Q: A tryptophan sits on a strand in this site, which also takes in helices and loops of a DUF2288 domain-containing protein from Denitrificimonas caeni.

The target is: MSNEISDLYAQLLGQTARMSWAEIMPIFAKGMVLWVASDQDLVAVAEQIINDDKKTISALMQQKALHNLQDEQALDFQQRDPELWAVVVAPWLIVQERQNTTSH

The starting antibody Fv is: VH: QVQLQESGPGLVKPSETLSLTCAVSGYSISSDYIWGWIRQPPGKGLEWIGSIVLSGLTRYNPSLKSRVTISVDTSKNQFSLKLSSVTAADTAVYYCAGARVRRGSGINWGQGTLVTVSS VL: QSVLTQPPSVSAAPGQKVTISCSGSSSKIRYLSISWYQQLPGTAPKLLIYDNNKRPSGIPDRFSGSKSGTSATLGITGLQTGDEADYYCGTPEGLITWVFGGGTKLEIK

How should I read the results?

A: Every structure and outcome is a computed prediction, with no assay behind it. HC and LC mark the binder's heavy and light chains, and unprefixed residues are the target's. Numbering is sequential along each chain.

Q: What does HC L57Y/LC I96F do?

A: HC Leu57 rests against Ile27, and LC Ile96 against Val88. Computed binding goes down sharply, and no reliable pose emerges. One or both rings may be too bulky.

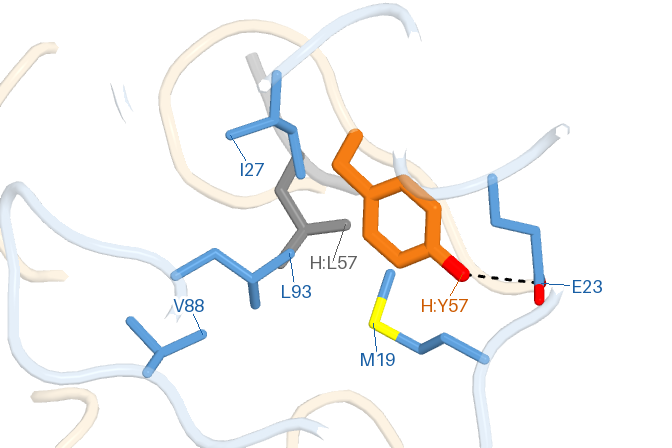
HC L57Y near Met19, Ile27 and Leu93, with the old side chain gray, the new orange and target residues blue. Each close-up shows one of several predicted models, with close polar atoms joined by dashes; a bond that most other predictions lack is treated as absent in the text.

Q: And HC G104L/LC P92F?

A: HC Gly104 grazes Gln11, while LC Pro92 lies against Gln15. Computed binding holds about level, so the baseline stays. The leucine gains packing with Gln11 as the phenylalanine largely loses Gln15, perhaps an even trade.

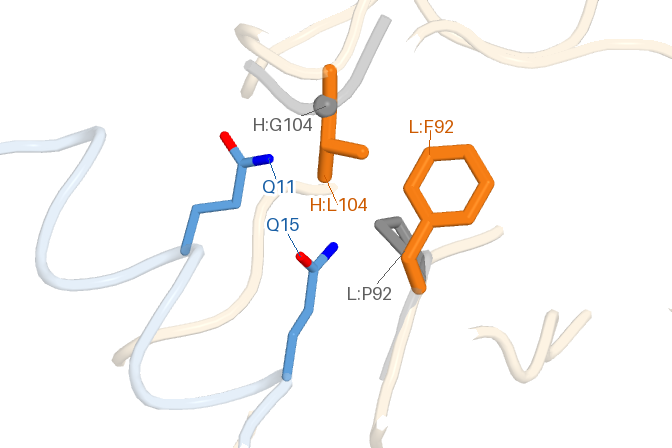
HC G104L/LC P92F beside Gln11 and Gln15.

Q: How about HC D32F/LC L95Y/LC I96V?

A: HC Asp32 skims Ala90, and LC Ile96 meets Val88. LC Leu95 nestles among Ala17, Met19, Ala86 and Val87. Computed binding goes far down. Without a dependable pose, no single swap can be blamed.

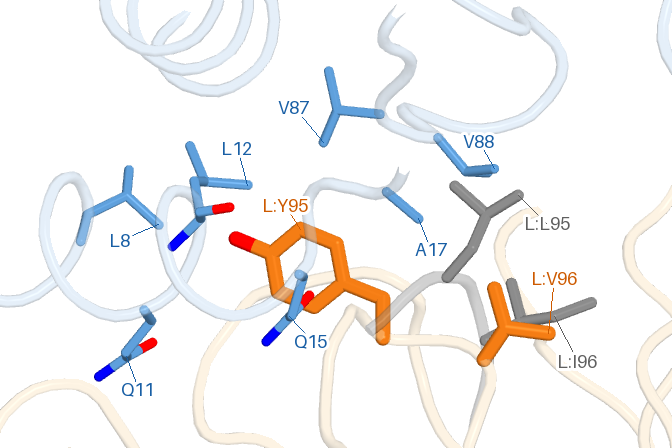
LC L95Y/LC I96V laid onto the earlier pose, near Ala17, Val87 and Val88.

Q: What about LC L95A alone?

A: This trims the leucine from those same four neighbours. Computed binding drops steeply, leaving the pose uncertain. Alanine is probably too short to fill that hydrophobic patch.

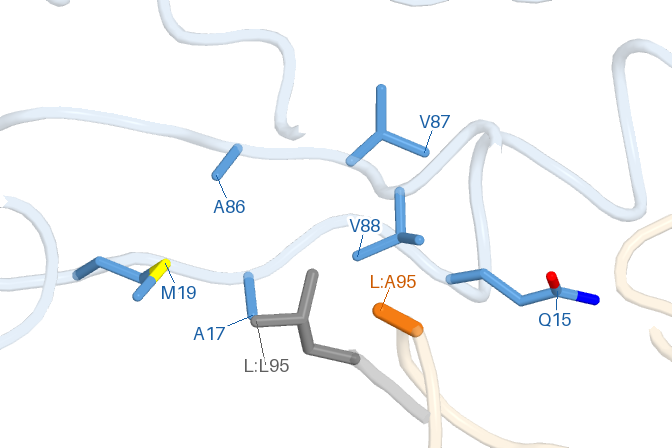
LC L95A laid onto the earlier pose, near Ala17, Met19, Ala86 and Val87.

Q: What happens with HC D32I/HC G56D/LC P92N?

A: HC Asp32 and HC Gly56 only brush Ala90 and Lys30, respectively, and LC Pro92 contacts Gln15. This variant sends computed binding far down. It has no trustworthy pose, so contacts cannot explain why.

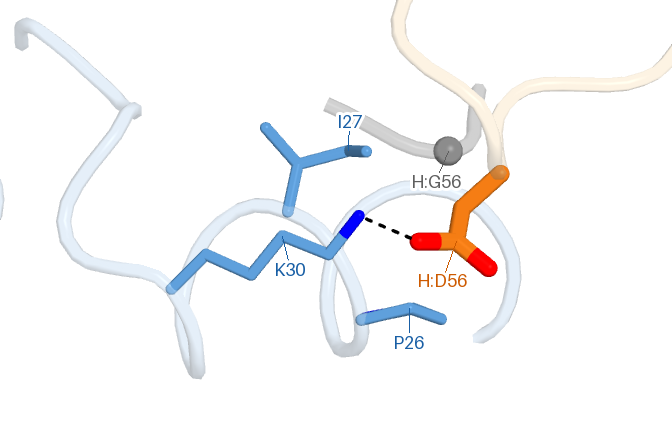
HC G56D beside Pro26, Ile27 and Lys30.

Q: And HC S55P/HC R102K?

A: HC Ser55 touches Met32, and HC Arg102 leans on Ile50. Computed binding falls heavily, with no settled pose. Proline might distort its loop, though the lysine could also contribute.

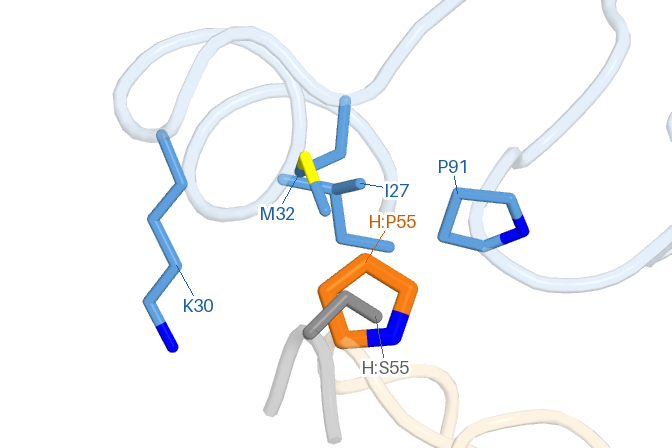
HC S55P near Lys30, Met32 and Pro91.

Q: What does HC G56I do?

A: The glycine, in CDR-H2, hardly reaches Lys30. Computed binding goes up sharply, making this variant the baseline. Isoleucine packs against Ile27, and HC Leu54 gains Met32, Val88 and Ala90. Meanwhile HC Ser55, LC Ser33 and LC Ile96 lose packing with Met32, Gln11 and Val88, respectively. Burying more nonpolar surface under CDR-H2 seems to outweigh those losses.

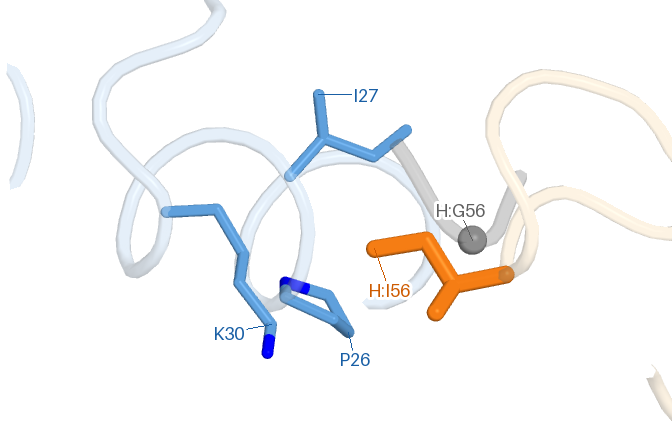
HC G56I beside Pro26, Ile27 and Lys30.

Q: From there, what about HC L57P/LC S33V/LC G94L?

A: HC Leu57 covers Met19, Ile27 and Leu93, LC Ser33 grazes Gln11, and LC Gly94 shares a backbone hydrogen bond with Gly14. Computed binding goes down steeply, and the pose is unresolved. Adding proline or replacing glycine may disallow a needed backbone shape.

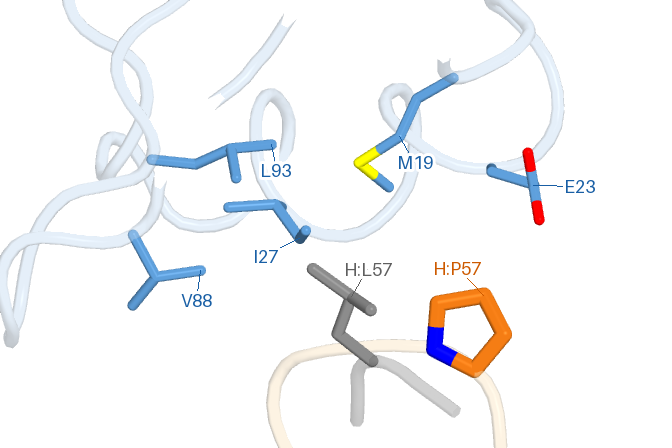
HC L57P near Met19, Ile27 and Leu93.

Q: How does HC I56V/HC R102Q/LC P92T fare?

A: HC Ile56 contacts Ile27, and LC Pro92 now just brushes Gln15. HC Arg102, in CDR-H3, meets Ile50 and hydrogen-bonds to the Val88 backbone. Computed binding goes up, and all three swaps enter the baseline.

Glutamine keeps the arginine's contacts, adds packing with Leu8, Gln11 and Leu12, and hydrogen-bonds to Gln15. Valine touches Ile27 and Lys30, threonine scarcely reaches Gln15, and HC Arg103 gains a hydrogen bond to Asn51. A neutral amide plausibly suits this partly greasy, partly polar spot, but its effect is not isolated.

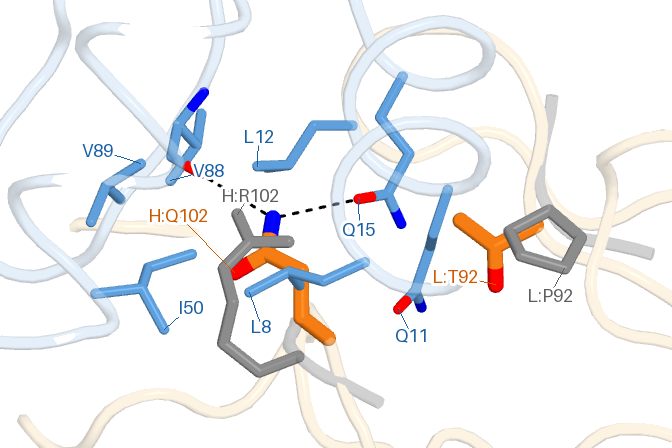
HC R102Q/LC P92T near Leu12, Gln15, Ile50 and Val88.

Q: And HC L57I/LC Y31G?

A: HC Leu57 sits against Met19, Ile27 and Leu93, and LC Tyr31 against Ala10 and Leu13. The pair takes computed binding up and joins the baseline. Isoleucine keeps the same partners, while glycine forms a backbone-to-backbone hydrogen bond with Gln11. HC Leu54 also trades Met32 for Ile27. Losing the ring may let CDR-L1 approach the helix, though either swap could be responsible.

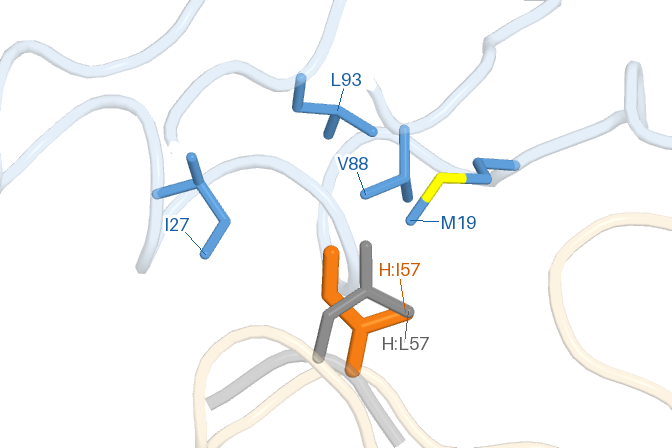
HC L57I among Met19, Ile27, Val88 and Leu93.

Q: What about HC L54Y/HC V56P/HC Q102N?

A: HC Leu54 spans Ile27, Val88, Ala90 and Pro91, and HC Val56 touches Ile27. HC Gln102 contacts Gln11, Leu12 and Ile50 and hydrogen-bonds to Gln15 and Val88. Computed binding goes far down. Tyrosine finds no lasting partner, proline shifts to Lys30, and the shorter asparagine loses Gln11 and Gln15. Both loops probably fit less well.

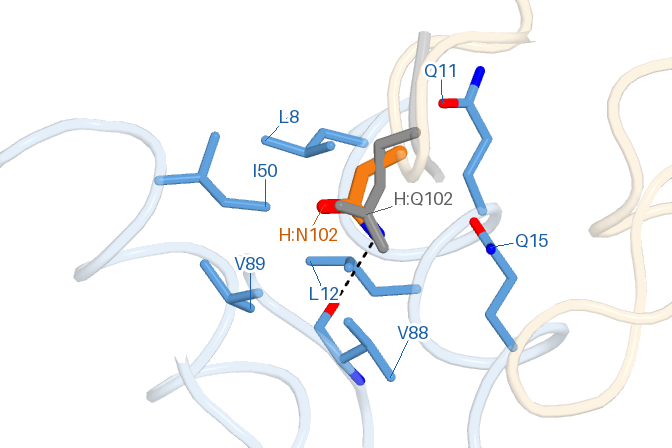
HC Q102N near Gln11, Gln15, Ile50 and Val88.

Q: What comes of HC V53T/HC Q102G?

A: HC Val53 rests on Val88, and HC Gln102 bridges Gln15 and Val88 amid its packing partners. There is a large drop in computed binding. Threonine still meets Val88, but glycine offers only a backbone hydrogen bond to Gln15, and HC Val101 loses its own. The missing glutamine side chain is the likelier cause, though not a proven one.

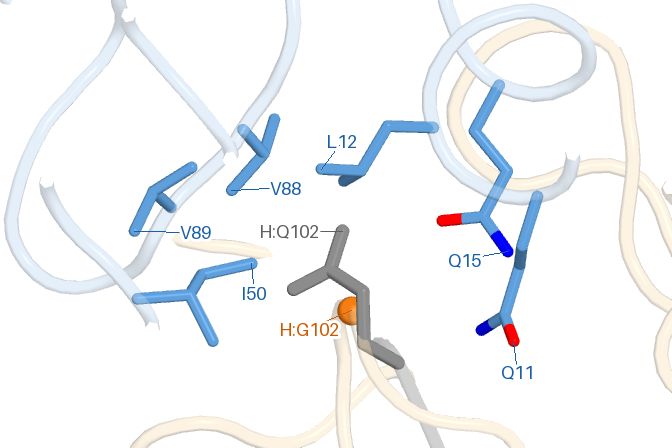
HC Q102G near Leu12, Gln15, Ile50 and Val88.

Q: And HC L54D?

A: The leucine lies among Ile27, Val88, Ala90 and Pro91. Computed binding plunges. Aspartate retains only Pro91, and other contacts lapse, including the HC Gln102 bond to Gln15. This nonpolar patch likely offers a charged group little in return for shedding its water.

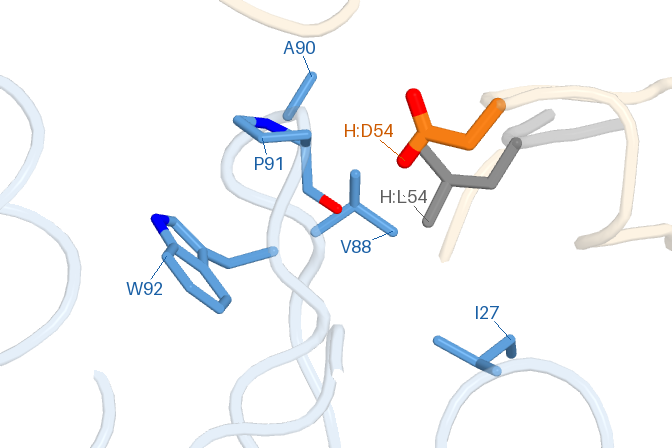
HC L54D near Ile27, Val88, Pro91 and Trp92.

Q: How about HC L54Y/HC V56R/LC T92S?

A: HC Leu54 occupies that patch, HC Val56 meets Ile27, and LC Thr92 skims Gln15. Computed binding goes down sharply, with no credible pose. Crowding or charge near Ile27 is a possible reason.

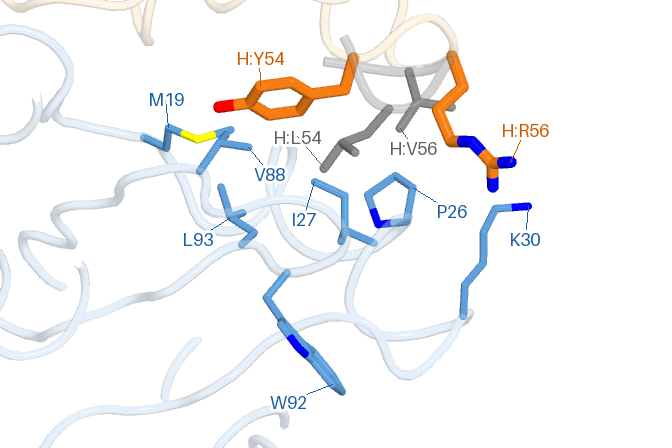
HC L54Y/HC V56R near Ile27, Lys30, Val88 and Trp92.

Q: What does HC L54V/HC I57H do?

A: HC Leu54 has the same four partners, while HC Ile57 covers Met19, Ile27 and Leu93. This variant takes computed binding far down. Valine makes no stable contact, histidine misses Leu93, and LC Asp51 ends up near the like-charged Asp7. Shorter reach and added polarity may together unsettle the fit.

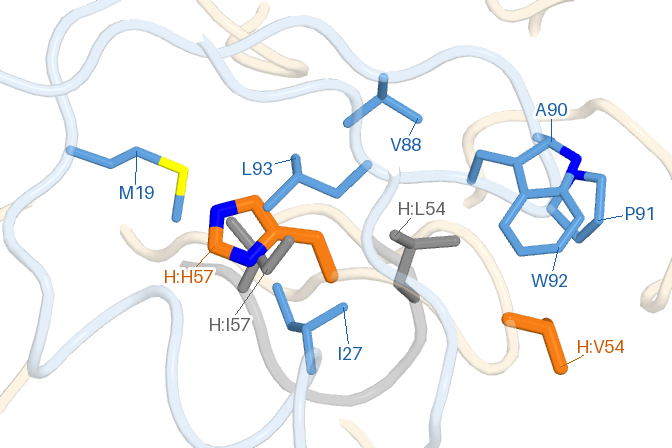
HC L54V/HC I57H near Met19, Ile27, Val88 and Leu93.

Q: Which design comes out best overall?

A: The baseline carrying HC G56V/HC L57I/HC R102Q/LC Y31G/LC P92T, whose computed binding is far above the start's and whose modelled interface is confident.

Its sequence is: VH: QVQLQESGPGLVKPSETLSLTCAVSGYSISSDYIWGWIRQPPGKGLEWIGSIVLSVITRYNPSLKSRVTISVDTSKNQFSLKLSSVTAADTAVYYCAGARVQRGSGINWGQGTLVTVSS VL: QSVLTQPPSVSAAPGQKVTISCSGSSSKIRGLSISWYQQLPGTAPKLLIYDNNKRPSGIPDRFSGSKSGTSATLGITGLQTGDEADYYCGTTEGLITWVFGGGTKLEIK

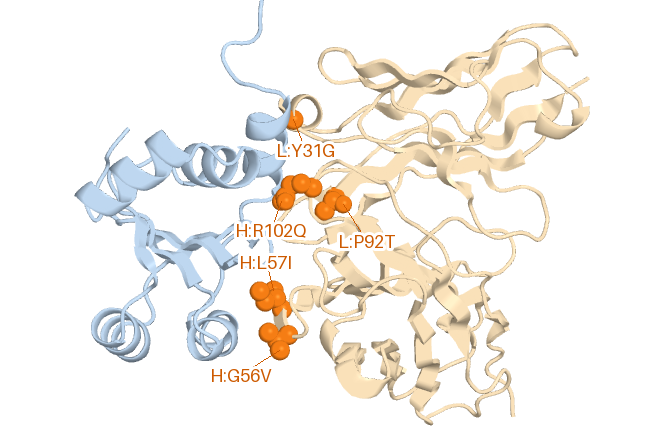
The final complex, target pale blue and binder pale orange, with side chains that differ from the start as orange spheres.

Q: What does this target want from a binder?

A: The predictions favor branched, nonpolar side chains over the surface around Met19, Ile27 and Val88: leucine at HC 54 and LC 95, valine or isoleucine at HC 56, and isoleucine or leucine at HC 57. Single swaps support the first three positions most directly.

They also favor glutamine at HC 102, long enough to hydrogen-bond to both Gln15 and the Val88 backbone. In the best model, LC Gly31 and LC Gly94 make backbone bonds to Gln11 and Gly14, and HC Arg59 forms a salt bridge with Glu23.

They disfavor aspartate at HC 54 and alanine at LC 95. Aromatic rings or proline in CDR-H2 and shorter residues at HC 102 also look worth avoiding, although those appear only alongside other swaps.